Q: The target is hydroxymyristoyl-ACP dehydratase from a Flavobacteriales bacterium.

Target sequence: MDAACRSLFHVETFAPLTEGRGWQARAVMNEQHPILQGHFPDRPVMPGVAMVQLAGALLSRGLGRPVHLRSSRVIKFLSPLEPATGTVLDLTLRVTGEEGDSVTCDVSGSCGDRAVFSIKGGFGPLPA

Starting antibody Fv: VH: EVQLVESGGGLVQPGGSLRLSCAASGYTISDYNMHWVRQAPGKGLEWVGMIIPVLGTTRFNPNFKDRFTISADTSKNTAYLQMNSLRAEDTAVYYCATLDFIYGGFQYWGQGTLVTVSS VL: DIQMTQSPSSLSASVGDRVTITCKSSQSLRYLSPDDNWLAWYQQKPGKAPKLLIYWASSLYSGVPSRFSGSGSGTDFTLTISSLQPEDFATYYCQQSYSLPFTFGQGTKVEIK

In silico complex, binder last:
Amino acid sequence: MDAACRSLFHVETFAPLTEGRGWQARAVMNEQHPILQGHFPDRPVMPGVAMVQLAGALLSRGLGRPVHLRSSRVIKFLSPLEPATGTVLDLTLRVTGEEGDSVTCDVSGSCGDRAVFSIKGGFGPLPA
Amino acid sequence: EVQLVESGGGLVQPGGSLRLSCAASGYTISDYNMHWVRQAPGKGLEWVGMIIPVLGTTRFNPNFKDRFTISADTSKNTAYLQMNSLRAEDTAVYYCATLDFIYGGFQYWGQGTLVTVSS
Amino acid sequence: DIQMTQSPSSLSASVGDRVTITCKSSQSLRYLSPDDNWLAWYQQKPGKAPKLLIYWASSLYSGVPSRFSGSGSGTDFTLTISSLQPEDFATYYCQQSYSLPFTFGQGTKVEIK
């Protein structure tokens, strides 16, 4: 199985926030992915961990190096992301602080007007 | 068509300063990070540093310890490498290059500009 | 810093030969999964900028001939040219983009007999 974020989502757009210090993105669910087809055939739901990994991957693209969520003050899964109710996830990633190789970032994801998840946390390289 | 064009290379004496430019076309420089990579004559490639234009954050190879700075002017779609306190060992071709997460490697490179540091 | 060591430093081969170049990193380049390794391969001809061949250790960059392939994971990586062509005379570099500072291997010069 491919890495969850790359094989589960196609990043359609990725651009700086108008106000700077962050990025906005549009990711489209790969509805054909085996995890959506095999585990919940009647009503597939995107796993929360996959959306956290997507946030890390998008931030890595912005920073130009791999990072992952190392710590969080808040992680909320506000509603499910389901193919039946929408396949497009719009994300914002706002960098709120930087220290060494790590950044603090507020991430939000929505499907249309519906909030799906949010993260307030520290992202940095994997432990040595 | 994406293009990167370096300019500003030339001959400079030890201890001098020089500013290199990397003009981008075919994309907006704030969409990707900009890197500088150098190659001394007959030698391998050495990463110099980078700028994240969205954040204004720069990072450098420690070998250049406070002698170089990188900036970007998004209105001109151009990145800059300011080199100070130049030494003979800084003689190299300097490339600018971009890194897109999708590829994980530098897919666009300029042609390079030669900097020669000698008396 | 992550050290990148290529082997061999140079080689000579005939057109049609299978050529392998190895690259070892001083620490793992894996990110998120075994197949996500932050390693790239470049070809550089004299007087020219490097060209990207392989990204993420094994993915072929657009427009690169299929005789080029990359393999490996973690710390051990290989670039293979399955049937060497005259235009493959060049120096080849591996490069890690896992952590700053980014670092390159010392290069492998491939000469055609």

A: All structures and binding outcomes here are computational predictions, not assay measurements.

Q: With each chain numbered sequentially, heavy Phe101 in CDR-H3 rests against the target's Ser60 and Arg61. Does tyrosine in place of Phe101 make a better binder than the starting design?

A: Yes, it is predicted to be the better binder, and it becomes the running best. Tyrosine stays against target Arg61 and trades Ser60 for Phe14. The added hydroxyl makes the ring's tip polar, which may favor a different seating on this partly aromatic, partly charged patch.

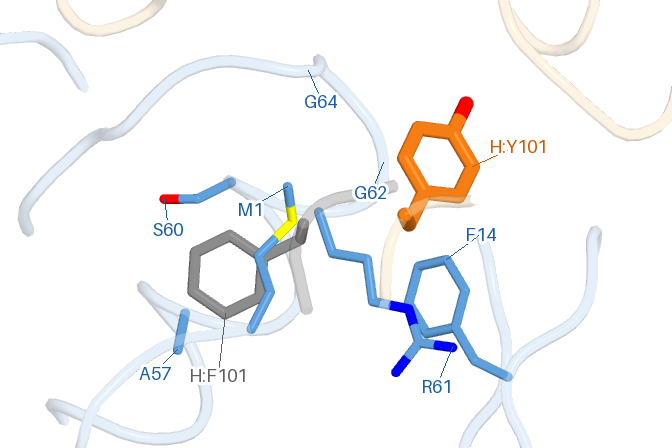
Tyrosine (orange) in place of heavy Phe101 (gray), with target residues in blue, including Phe14, Ser60 and Arg61. Here and below, any dashes link polar atoms that lie close in one sampled model; only those that persist from model to model count as bonds in the text.

Q: Light Asp36 in CDR-L1 touches target Asp2 and hydrogen-bonds to the backbone of target Ala3. What is the verdict on tyrosine in place of Asp36: tighter, looser or the same?

A: Looser, in the prediction, so aspartate stays. The tyrosine finds no lasting partner, and light Tyr31 loses its contacts with target Gly56, Ala57 and Ser60. The heavy chain gains contacts with target Ser60, Leu63 and Glu98, apparently without compensating. The bulky ring probably unsettles the way CDR-L1 sits.

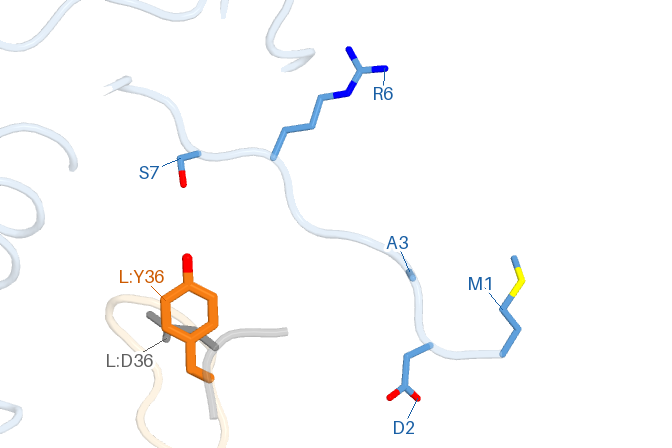
Tyrosine in place of light Asp36, with target Asp2, Ala3 and Arg6.

Q: Heavy Leu99 in CDR-H3 has no consistent contact with the target. Is binding tighter or looser with glutamine in place of Leu99?

A: Tighter, as modelled, and the mutation joins heavy Tyr101 in the running best. Glutamine lies against target Gly64 and hydrogen-bonds to its backbone, while heavy Tyr101 now reaches target Pro16. Glycine leaves its backbone accessible, so the gain plausibly comes from an amide making a bond that leucine's side chain cannot.

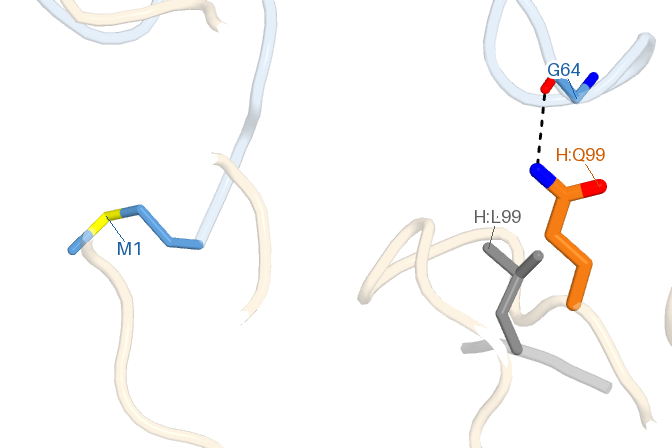
Glutamine in place of heavy Leu99, with target Met1 and Gly64.

Q: In this running best, light Asp36 sits against target Ala3. How would binding shift with arginine in place of Asp36?

A: It is expected to weaken, so the mutation is dropped. Arginine makes no stable contact. Heavy Val54 loses its packing and backbone hydrogen bond with target Arg21, and heavy Tyr101 leaves target Pro16. There are gains too, including a salt bridge from heavy Arg59 to target Glu98. Since tyrosine also does worse here, the position seems to need a short side chain, a negative charge or both.

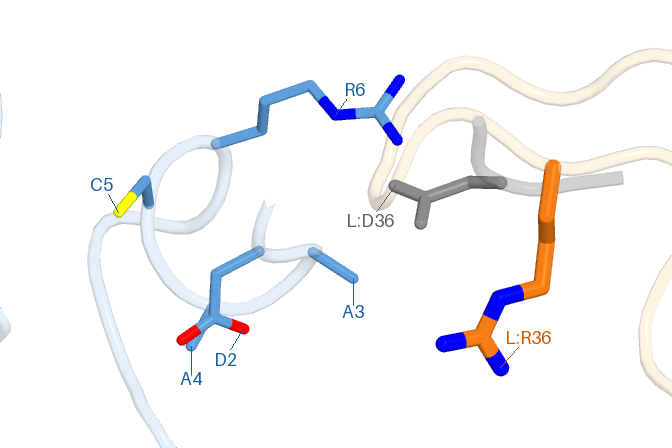
Arginine in place of light Asp36, with target Asp2, Ala3, Ala4 and Arg6.

Q: Heavy Thr57 in CDR-H2 touches target Glu98 and hydrogen-bonds to it. Is the variant with isoleucine in place of Thr57 worse at binding than the running best?

A: No, it is predicted to be equivalent, and threonine stays. Isoleucine still touches target Glu98 but has no hydroxyl to bond with it. Heavy Arg59 forms a salt bridge to that glutamate, which may offset the loss.

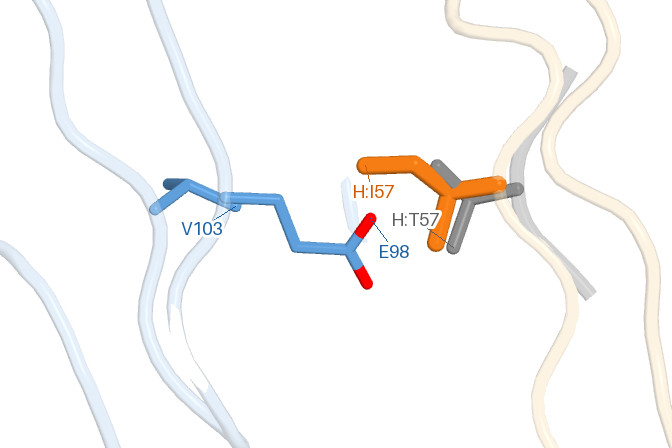
Isoleucine in place of heavy Thr57, with target Glu98 and Val103.

Q: Light Asp35 in CDR-L1 meets target Arg6 through packing, a salt bridge and a hydrogen bond from its own backbone. Would ordering serine in place of Asp35 give me a better binder?

A: No, an equivalent one by prediction, so the running best stands. Serine gives up the hold on target Arg6 and only grazes target Ala3. The contacts do not explain why that loss costs so little.

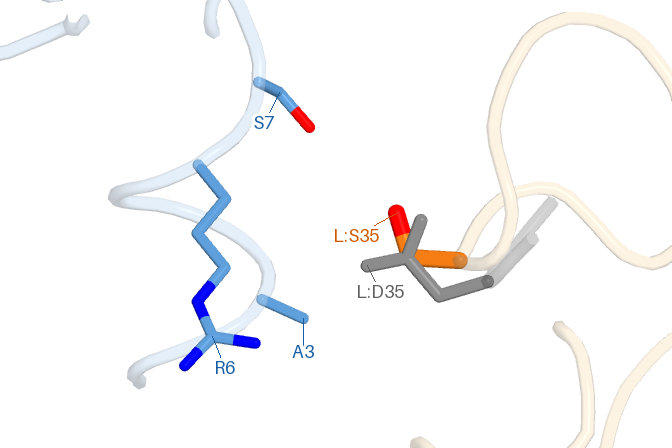
Serine in place of light Asp35, with target Ala3, Arg6 and Ser7.

Q: Heavy Ser30 in CDR-H1 just brushes target Pro16. Is the version with threonine in place of Ser30 a better binder than the running best?

A: No, their computed binding is on par, and serine remains. Threonine brushes the same proline, so its extra methyl group seems to find little to cover. Elsewhere, light Trp56 picks up target Arg61 without evident benefit.

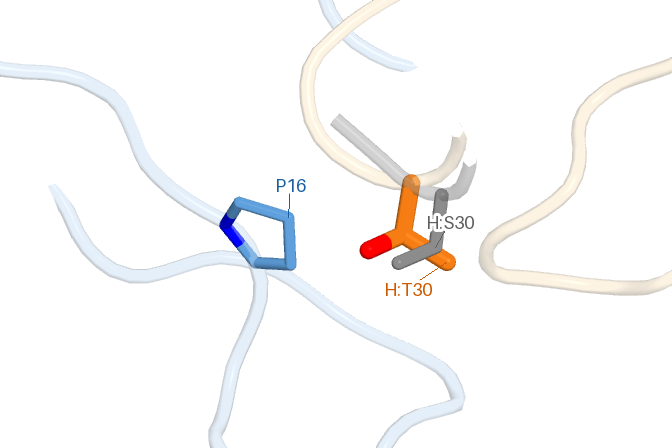
Threonine in place of heavy Ser30, with target Pro16.

Q: At that same glancing contact with target Pro16, what is the verdict on tyrosine in place of heavy Ser30: tighter, looser or the same?

A: The same, as modelled, so it is not kept. The ring does settle against target Pro16, and heavy Arg59 gains a salt bridge with target Asp101. However, heavy Tyr101 loses its own contact with that proline, so the changes may cancel.

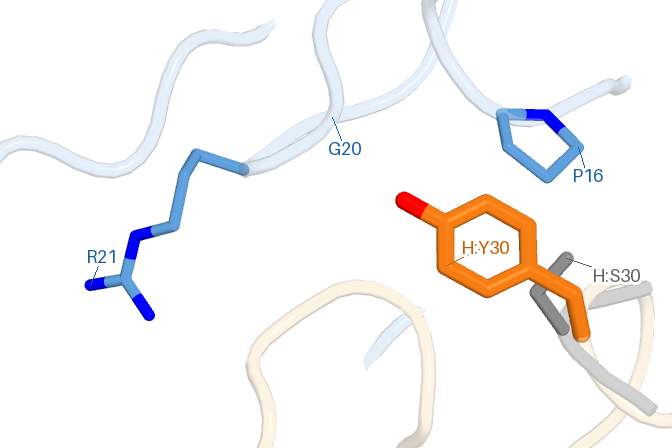
Tyrosine in place of heavy Ser30, with target Pro16, Gly20 and Arg21.

Q: Light Ser59 in CDR-L2 hardly reaches target Arg6. Tighter or looser binding with glutamate in place of Ser59?

A: Neither, really, in the prediction, and serine stays. Glutamate forms a salt bridge with target Arg6, but the attraction may only repay the cost of drawing both charges away from water.

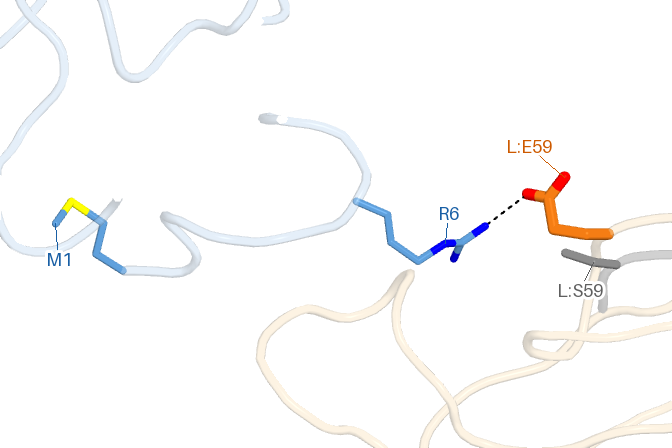
Glutamate in place of light Ser59, with target Met1 and Arg6.

Q: Light Leu100 in CDR-L3 lies against target Arg65. How would binding shift with phenylalanine in place of Leu100?

A: It is not expected to shift, so leucine is retained. The ring lies against the same arginine, and light Trp56 gains contact with target Arg61. Either hydrophobic side chain probably covers target Arg65 well enough.

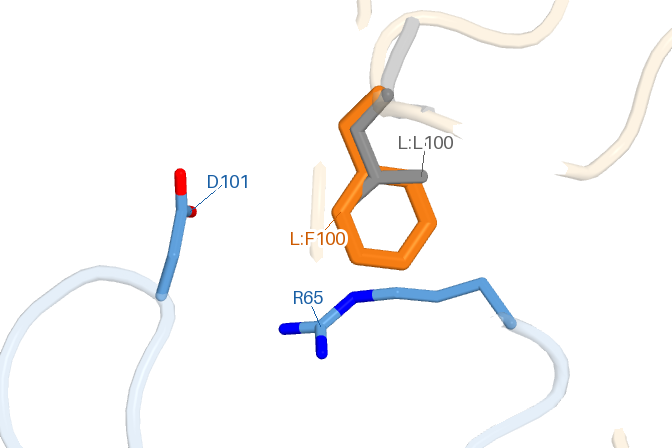
Phenylalanine in place of light Leu100, with target Arg65 and Asp101.

Q: Back at light Ser59, with its faint touch on target Arg6, is the variant with tryptophan in place of Ser59 worse than the running best?

A: No, its predicted binding is equivalent, and it is not carried forward. Tryptophan leans on target Met1 and Ala3. Chain ends are often mobile, which may be why covering this one adds little.

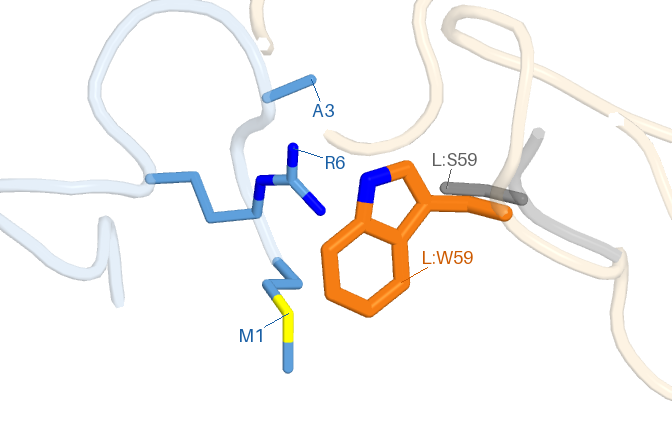
Tryptophan in place of light Ser59, with target Met1, Ala3 and Arg6.

Q: Heavy Ser30 still only skims target Pro16. Would ordering arginine in place of Ser30 give me a better binder than I have now?

A: No, an equivalent binder as computed, so serine stays. Arginine rests on target Pro16 and hydrogen-bonds to the backbones of target Leu17 and Gly20. Meanwhile, the backbones of heavy Val54 and Leu55 lose their hydrogen bonds to target Arg21. As with tyrosine here, new contacts seem to come at the expense of existing ones.

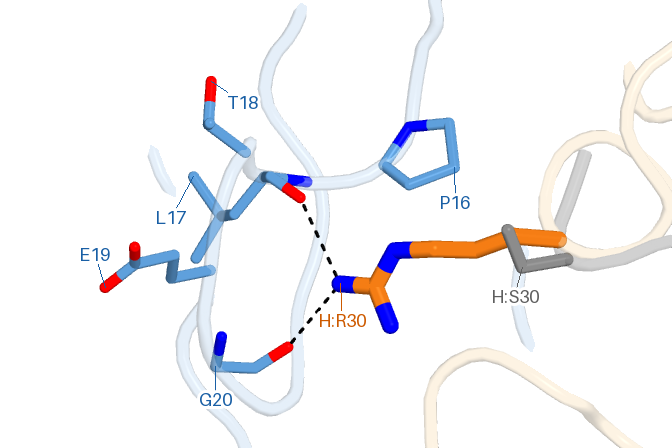
Arginine in place of heavy Ser30, with target Pro16, Leu17 and Gly20.

Q: Light Ser97 in CDR-L3 makes only marginal contact with target Gly64, Arg65 and Pro66. Does asparagine in place of Ser97 make a better binder than the running best?

A: No, they are predicted to be on par, and serine is kept. Asparagine is just as loosely associated with those residues, and its amide apparently finds no partner on the target.

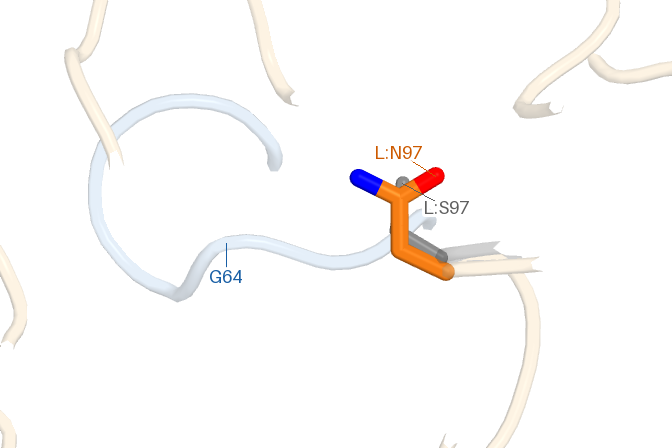
Asparagine in place of light Ser97, with target Gly64.

Q: Heavy Arg59 in CDR-H2 hydrogen-bonds to the backbone of target Gly100 but sits near the like charge of target Arg65. What is the verdict on leucine in place of Arg59: tighter, looser or the same?

A: The same, by prediction, so arginine remains. Leucine merely grazes target Arg65. It removes both the repulsion and the hydrogen bond, and those effects plausibly balance.

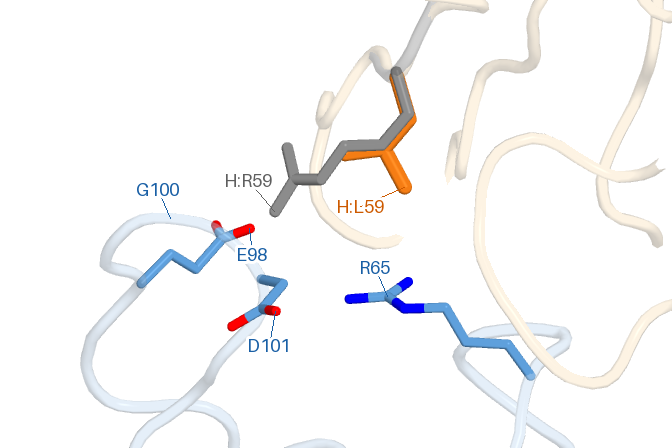
Leucine in place of heavy Arg59, with target Arg65, Glu98 and Gly100.

Q: Which design is best overall?

A: It is the one with tyrosine in place of heavy Phe101 and glutamine in place of heavy Leu99. It is predicted to bind far better than the start, and its interface is modelled with confidence.

Final sequence: VH: EVQLVESGGGLVQPGGSLRLSCAASGYTISDYNMHWVRQAPGKGLEWVGMIIPVLGTTRFNPNFKDRFTISADTSKNTAYLQMNSLRAEDTAVYYCATQDYIYGGFQYWGQGTLVTVSS VL: DIQMTQSPSSLSASVGDRVTITCKSSQSLRYLSPDDNWLAWYQQKPGKAPKLLIYWASSLYSGVPSRFSGSGSGTDFTLTISSLQPEDFATYYCQQSYSLPFTFGQGTKVEIK

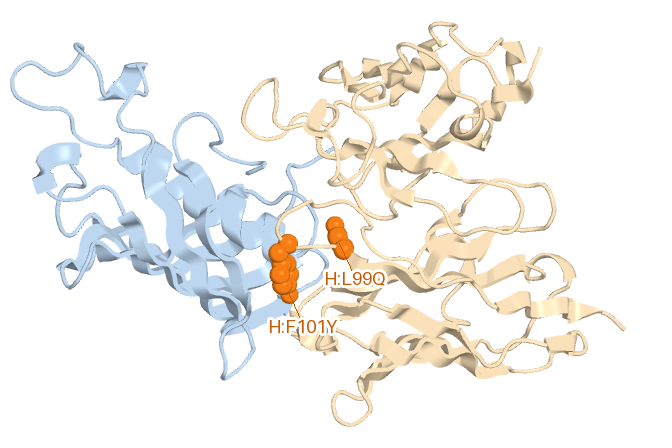
The whole final complex, with the target pale blue, the binder pale orange, and heavy Gln99 and Tyr101 as orange spheres.

Q: What does this target want from a binder?

A: The predictions favor CDR-H3 side chains that both pack and hydrogen-bond. Glutamine at heavy 99 engages the backbone of target Gly64. In the final model, tyrosine at heavy 101 nestles among target Phe14, Pro16, Trp23 and Gly62, and hydrogen-bonds to that tryptophan.

Around them, hydrophobic heavy Ile52, Val54 and Leu55 cover the patch around target Trp23. Light Tyr31, Trp38 and Tyr98 set aromatic rings against target Pro66, with the first also bonding to target Ser60 and nearby backbone. No variant changes these residues, so their importance is inferred from contacts alone. At light 100, leucine and phenylalanine serve equally against target Arg65.

The predictions also favor keeping aspartate at light 36 and avoiding bulky tyrosine or arginine there. They show no clear reward for a salt bridge to target Arg6, or for larger side chains at heavy 30 and light 59, even when those add contacts.